# Nanobody substitutions against a branched-chain amino acid aminotransferase

The target was a branched-chain amino acid aminotransferase from Sporolactobacillaceae.

Target sequence: MFDPTVFDNLKVVLEGAIYDLDLNENEHIEIIDRSDTVDLAKMSRSYSISLSRGKVESVIELSTDALNWSGEILAPDQDNYPCQLYVEFLLKITDVNHDCSAIRFRLNQIWKTFKPKIEQNISFLYGDASEIYDNQIILSFKEEIDESFIIDIPFIIECALNTLEALEMFAHQ

Starting nanobody, numbered sequentially rather than by an antibody scheme: EVQLVESGGGLVQTGDSLRLSCAASGSLAGLFYMAWFRQAPGKQRELVARVNEEDSATYADFAKVRFTISRDTAKQTVYLQMSSLRPEDTAVYYCAVLLVVGLYWGQGTQVTVSS

Predicted complex (target, then binder):
Amino acid sequence: MFDPTVFDNLKVVLEGAIYDLDLNENEHIEIIDRSDTVDLAKMSRSYSISLSRGKVESVIELSTDALNWSGEILAPDQDNYPCQLYVEFLLKITDVNHDCSAIRFRLNQIWKTFKPKIEQNISFLYGDASEIYDNQIILSFKEEIDESFIIDIPFIIECALNTLEALEMFAHQ
Amino acid sequence: EVQLVESGGGLVQTGDSLRLSCAASGSLAGLFYMAWFRQAPGKQRELVARVNEEDSATYADFAKVRFTISRDTAKQTVYLQMSSLRPEDTAVYYCAVLLVVGLYWGQGTQVTVSS
């Protein structure tokens, strides 16, 4: 019988905050997926929950590795078993140079409290003449987050919802 | 700070043309896009057309042939010229403006296309 890990506590708070969203104030938001996985080859665990607004999707992912997960189980009195948080956005865009630059400026404003690293991975299917590109936007937070981050989870979700709304202006339909 | 006022909606017949206008008050510094969206009853809001600060326009597939977005920079106004209107174009049409500092929406103008 073990106490909940940092990962488990953060997961419960994240999941609870997403499912408690007021649908009247967030009428265009849908929860479209949920995943909780263990990668036995890498000895890692991850939880993700996916939202959509129109043609834009977001994935909020919480992960930990075997060292932090096993260390917490074996030595629960230790204070430092951190996790990693990623927030991703997925949309199709057509004007890569303009849109990616504008997205970066807008995201820096929305996420100014947390100042995550922002990466935009642009891809397309070779041979596709449509000039429509996939943009996978990845926000990376501190390498190590712990239970003190629980109070920030609602603000992270609010920033993600604001990002979904802003990204609708860029999304190809 | 930015306020958007739409006009030009109304009741028209299939095949008619209609021009929507959206006048912005306040500063448009840091403009990324001016856009038109629409929302039919019971459906999700969808992009119709958008134009960036360099007047490059992008259209939804249903709008590519029949609709034209343009803007008058001096009047801070964006237009949607709609032609060959069909009953499925019936919706509330919303103006939107995206700036560095925020996203602003108009209150919408009703377009109804009768058969």

All structures and outcomes here were computed predictions, not laboratory measurements.

## The loops around target Met169 and Phe170

The first trial changed leucine 98 to proline in CDR3, where the leucine lay against target Met169 and Phe170. Predicted affinity was far lower, and no reliable binding arrangement emerged. Proline restricts the backbone and lacks an amide hydrogen, so it may have distorted the loop.

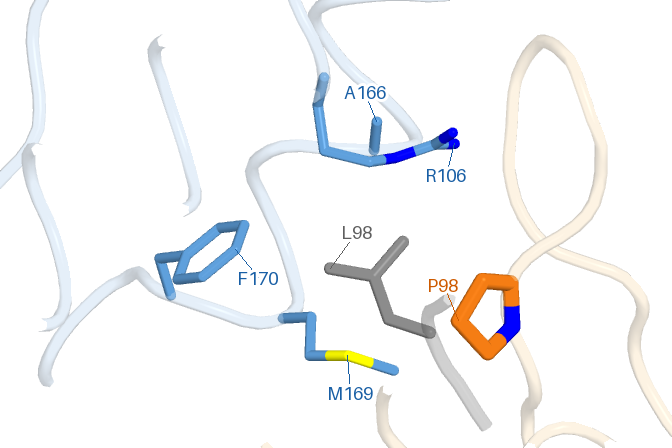
Binder leucine 98 to proline is shown near target Met169 and Phe170, with the old side chain gray, the new one orange and target residues blue. Here and below, any dashes link polar atoms that lie close in one sampled model; some don't hold up in repeat predictions, and the text doesn't count them.

Next came tyrosine 33 to valine in CDR1, together with leucine 103 to phenylalanine in CDR3. The tyrosine had touched target His98, Met169 and Phe170 and hydrogen-bonded to Asp99, while the leucine met target Glu165 and Met169. The pair ranked far worse. The complex could not be modelled with confidence, and neither substitution could be singled out.

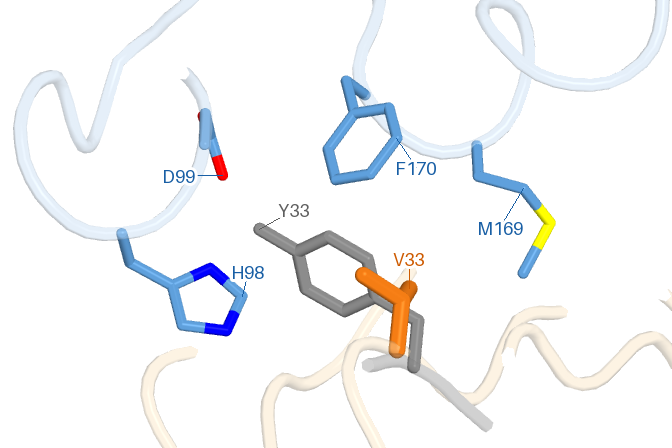
Binder tyrosine 33 to valine is shown with target His98, Asp99, Met169 and Phe170.

Changing glutamate 53 to aspartate shortened a CDR2 side chain that hydrogen-bonded to target His98. Predicted affinity was essentially unchanged. Aspartate made the same bond, suggesting that either acid could reach. The starting sequence remained the working design.

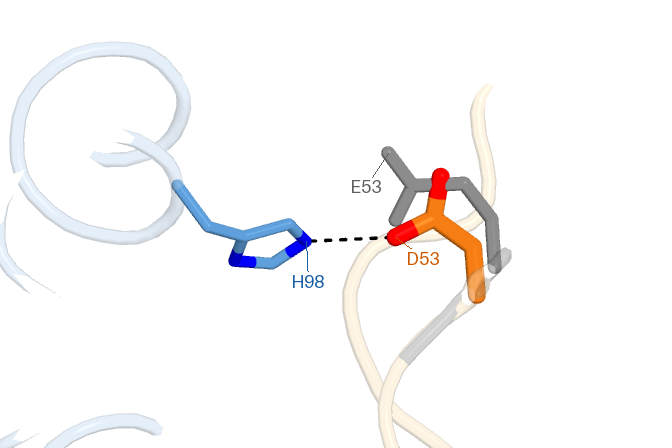
Binder glutamate 53 to aspartate is shown with target His98.

Also in CDR2, arginine 50 to asparagine replaced a residue that rested on target Phe170 and hydrogen-bonded to the backbone of Met169, Phe170 and Ala171. Predicted affinity decreased, and the binder's placement became uncertain. Asparagine was probably too short to reach those backbone groups.

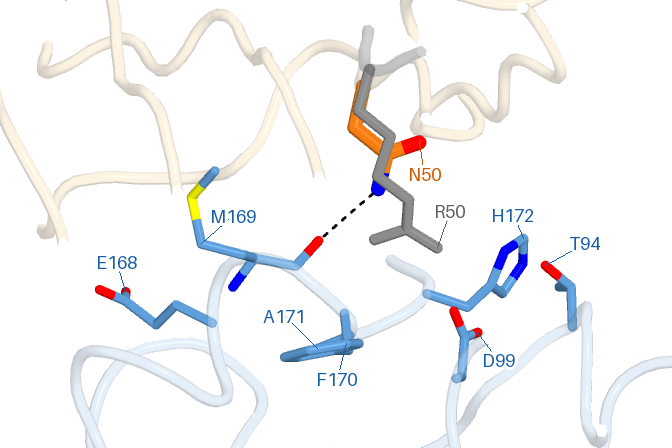
Binder arginine 50 to asparagine is shown near target Asp99, Met169, Phe170 and Ala171.

The following trial changed leucine 103 to methionine, at the CDR3 contact with target Glu165 and Met169. Predicted affinity increased, and this became the working design. Methionine kept both neighbors and added target Ala166, perhaps because its flexible, unbranched chain fitted the helix surface more closely. Elsewhere, binder Arg50 gained a salt bridge to target Asp99, while binder Ala96 lost contact with target Met169.

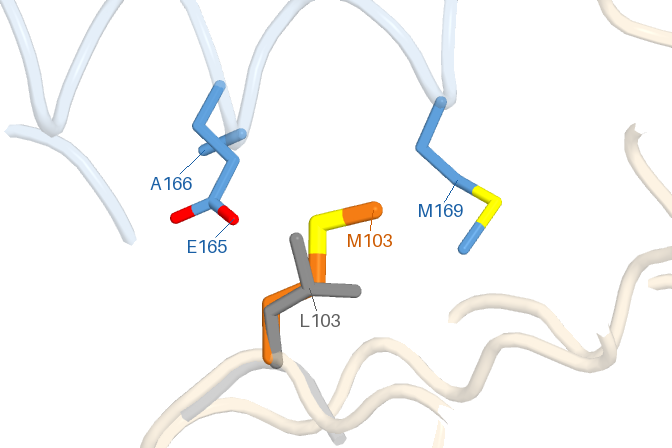
Binder leucine 103 to methionine is shown with target Glu165, Ala166 and Met169.

Tyrosine 33 to methionine was then paired with leucine 98 to tyrosine. Both original residues touched target Met169 and Phe170, and binder Tyr33 also engaged target His98 and Asp99. Predicted affinity was much lower. Both replacements still met Met169 and Phe170, and binder Tyr98 reached target Arg106, but position 33 lost its other partners. Despite new hydrogen bonds elsewhere, binder Arg50 lost its hold on target Met169 and Phe170. That disruption may have been the cost, though either substitution could have caused it.

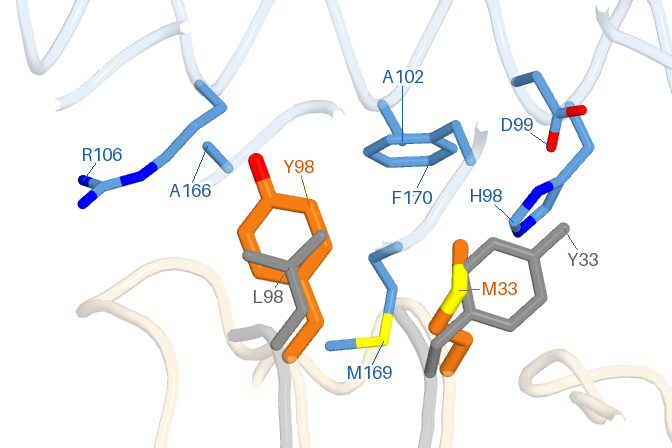
Binder tyrosine 33 to methionine and leucine 98 to tyrosine are shown near target His98, Asp99, Arg106, Met169 and Phe170.

## CDR2 and target His98 and Asp99

Asparagine 52 to leucine put a hydrophobic side chain where a small polar one had rested against target His98. The variant ranked far worse. Leucine only grazed the histidine, and neighboring binder Glu53 lost its hydrogen bond to it. The bulkier group plausibly disturbed how CDR2 met this polar patch.

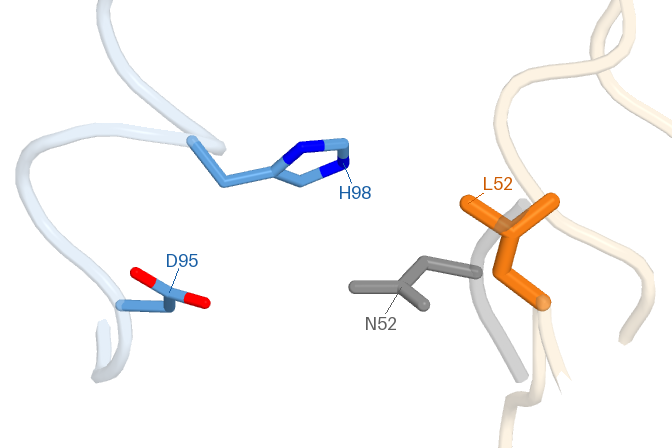
Binder asparagine 52 to leucine is shown with target Asp95 and His98.

Arginine 50 to lysine kept the positive charge. In the working design, the arginine paired with target Asp99, lay against Phe170 and bonded to the backbone of Met169 and Phe170. Predicted affinity was lower. Lysine retained the backbone bonds but neither the salt bridge nor the packing, suggesting that arginine's broad, flat guanidinium group served several partners better than an amine could.

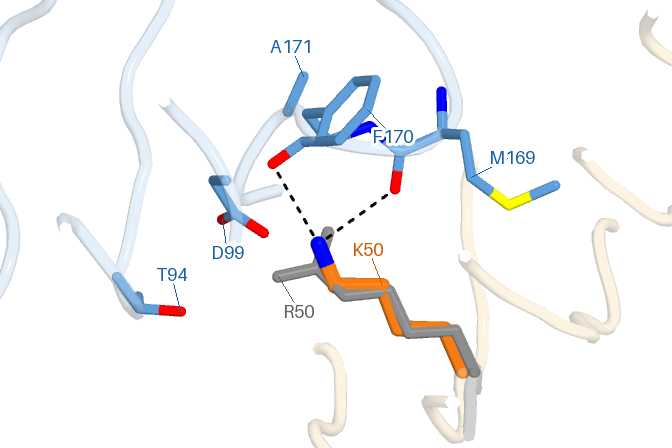
Binder arginine 50 to lysine is shown near target Asp99, Met169 and Phe170.

## CDR3 along the target helices

With methionine 103 to aspartate, a short acid replaced the side chain touching target Glu165, Ala166 and Met169. Predicted affinity decreased sharply, leaving no dependable model of the complex. Aspartate likely gave up nonpolar packing while bringing a negative charge close to Glu165.

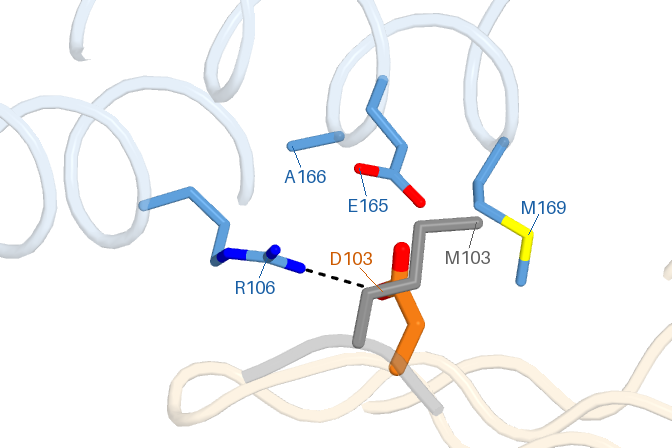
Binder methionine 103 to aspartate is shown near target Glu165, Ala166 and Met169.

Valine 101 to threonine added a hydroxyl, with little change in shape, to a residue whose backbone hydrogen-bonded to target Gln109. It ranked worse. Threonine made only marginal contact with Gln109, binder Arg50 let go of target Phe170, and framework Gln44 and Arg45 formed new polar contacts. The extra polarity may have shifted how the whole binder sat.

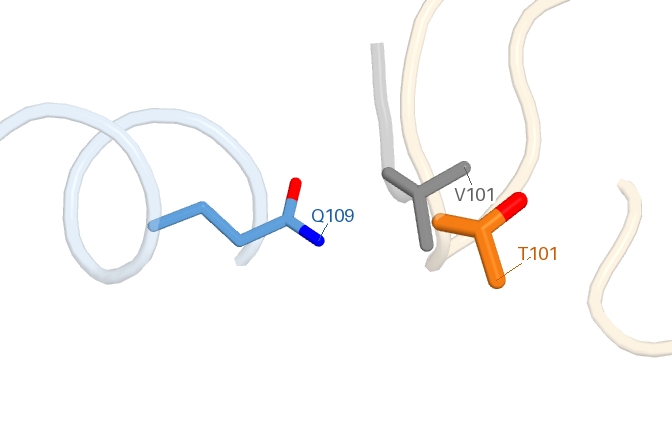
Binder valine 101 to threonine is shown with target Gln109.

Next door, glycine 102 to alanine added a methyl group at a position that just brushed target Arg106. Predicted affinity was higher, so the alanine joined Met103 in the working design. Its own contact stayed faint, but binder Leu98 now reached target Arg106 and binder Trp105 settled against target Glu165, although the salt bridge from binder Arg50 disappeared. Alanine may have helped indirectly by restraining the loop.

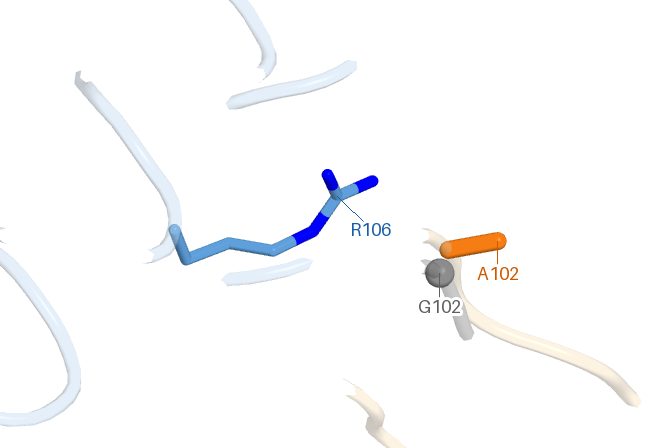
Binder glycine 102 to alanine is shown with target Arg106.

## CDR1 and the neighboring loops

Phenylalanine 32 to leucine removed a CDR1 ring that leaned on target Ala102 and Phe105. The variant ranked about the same and was not carried forward. Leucine kept only the contact with Ala102, and binder Leu47 left target Gln173, so the ring appeared dispensable.

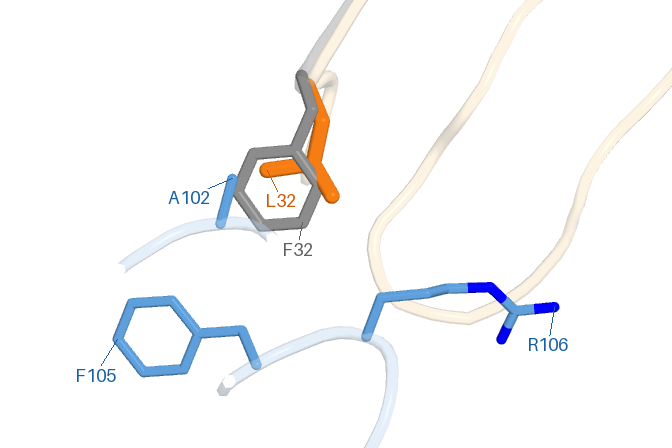
Binder phenylalanine 32 to leucine is shown near target Ala102 and Phe105.

Tyrosine 33 to phenylalanine came together with arginine 50 to glutamine. Both old residues touched target Phe170; the tyrosine also met target His98 and Met169 and bonded to Asp99, while the arginine bonded to the target backbone from Met169 to Ala171. Predicted affinity was far lower, with no trustworthy placement of the binder. Losing arginine had been costly before, but the missing tyrosine hydroxyl could also have contributed.

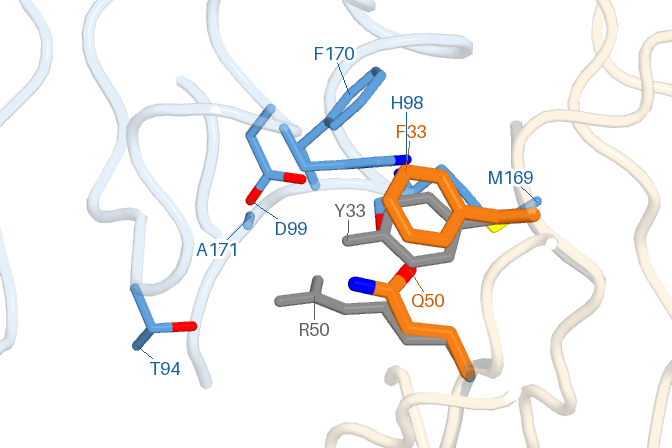
Binder tyrosine 33 to phenylalanine and arginine 50 to glutamine are overlaid on the working design's pose, near target Asp99, Met169, Phe170 and Ala171.

In CDR3, leucine 99 to tyrosine enlarged a residue that scarcely reached target Arg106. Predicted affinity held level, and the leucine stayed. Tyrosine found no consistent partner on the target. Gains at binder Arg50 and Asp61 may have offset lost packing at binder Phe32 and Tyr33.

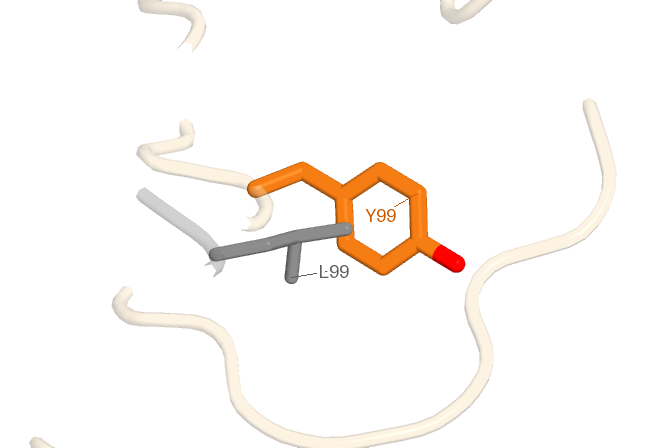
Binder leucine 99 to tyrosine is shown, with no target residue close enough to draw.

Phenylalanine 32 to valine placed a small, branched side chain at the contact with target Ala102 and Phe105. Predicted affinity decreased. Valine touched target Ala102 and Phe170, while binder Val100 lost its backbone hydrogen bond to target Arg106. Since leucine had been tolerated, valine was perhaps too small in this setting.

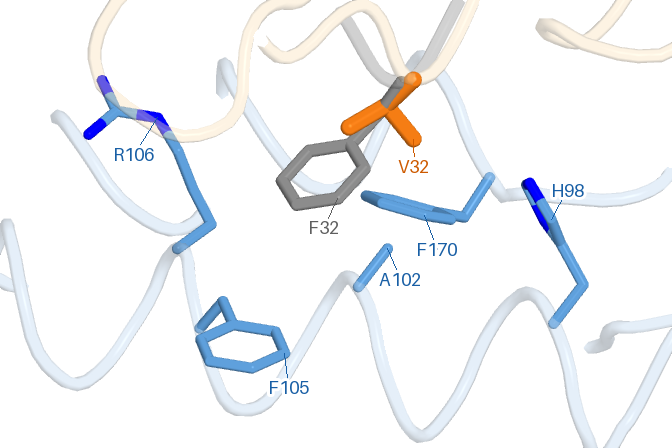
Binder phenylalanine 32 to valine is shown near target Ala102, Phe105, Arg106 and Phe170.

Phenylalanine 32 to isoleucine was combined with tyrosine 33 to asparagine. This removed both the ring against target Ala102 and Phe105 and the ring engaging His98, Asp99, Met169 and Phe170. The pair ranked better and became the working design. Binder Ile32 touched target Phe170, and binder Asn33 touched target Met169. Binder Arg50 regained its salt bridge to target Asp99 while giving up backbone bonds to Phe170 and Ala171. Binder Asp61 bonded to target His172, and binder Val101 rested against target Gln109. The smaller residues may have let the surfaces settle together differently, but neither was tried alone.

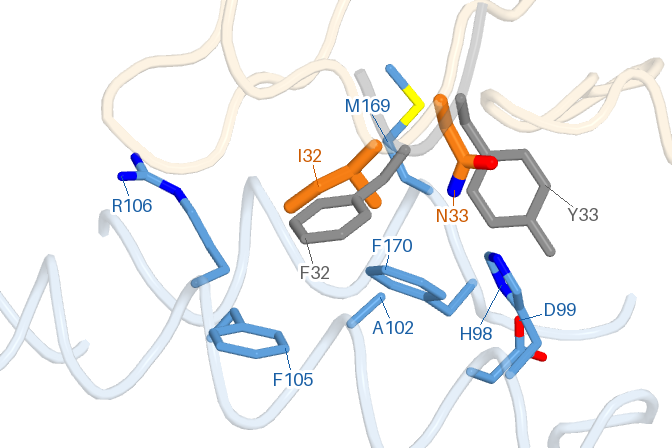
Binder phenylalanine 32 to isoleucine and tyrosine 33 to asparagine are shown near target Asp99, Ala102, Phe105, Met169 and Phe170.

## The interface as a whole

The best design carried Ile32, Asn33, Ala102 and Met103. It ranked far better than the starting nanobody, and its interface was modelled with confidence.

Final sequence: EVQLVESGGGLVQTGDSLRLSCAASGSLAGLINMAWFRQAPGKQRELVARVNEEDSATYADFAKVRFTISRDTAKQTVYLQMSSLRPEDTAVYYCAVLLVVAMYWGQGTQVTVSS

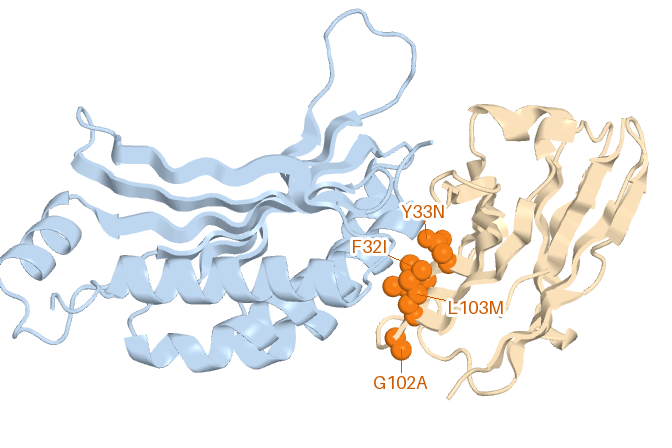
The final complex is shown with the target pale blue, the binder pale orange and the substituted side chains as orange spheres.

The predictions favored a largely nonpolar cover over target Met169 and Phe170, supplied by binder Ile32, Ala35, Phe37, Ala96, Leu98 and Met103. Position 103 did best with flexible methionine, and the adjoining CDR3 stretch preferred valine at 101 and alanine at 102. Around that core, the predictions favored arginine at binder position 50, reaching target Asp99 and the Met169 backbone. Target His98 was suited by asparagine at binder position 52 and either acid at 53. CDR1 did not need its aromatic rings when Ile32 and Asn33 came together.

The single substitutions to avoid, by these predictions, were proline at binder position 98, aspartate at 103, leucine at 52, asparagine or lysine at 50, threonine at 101 and valine at 32.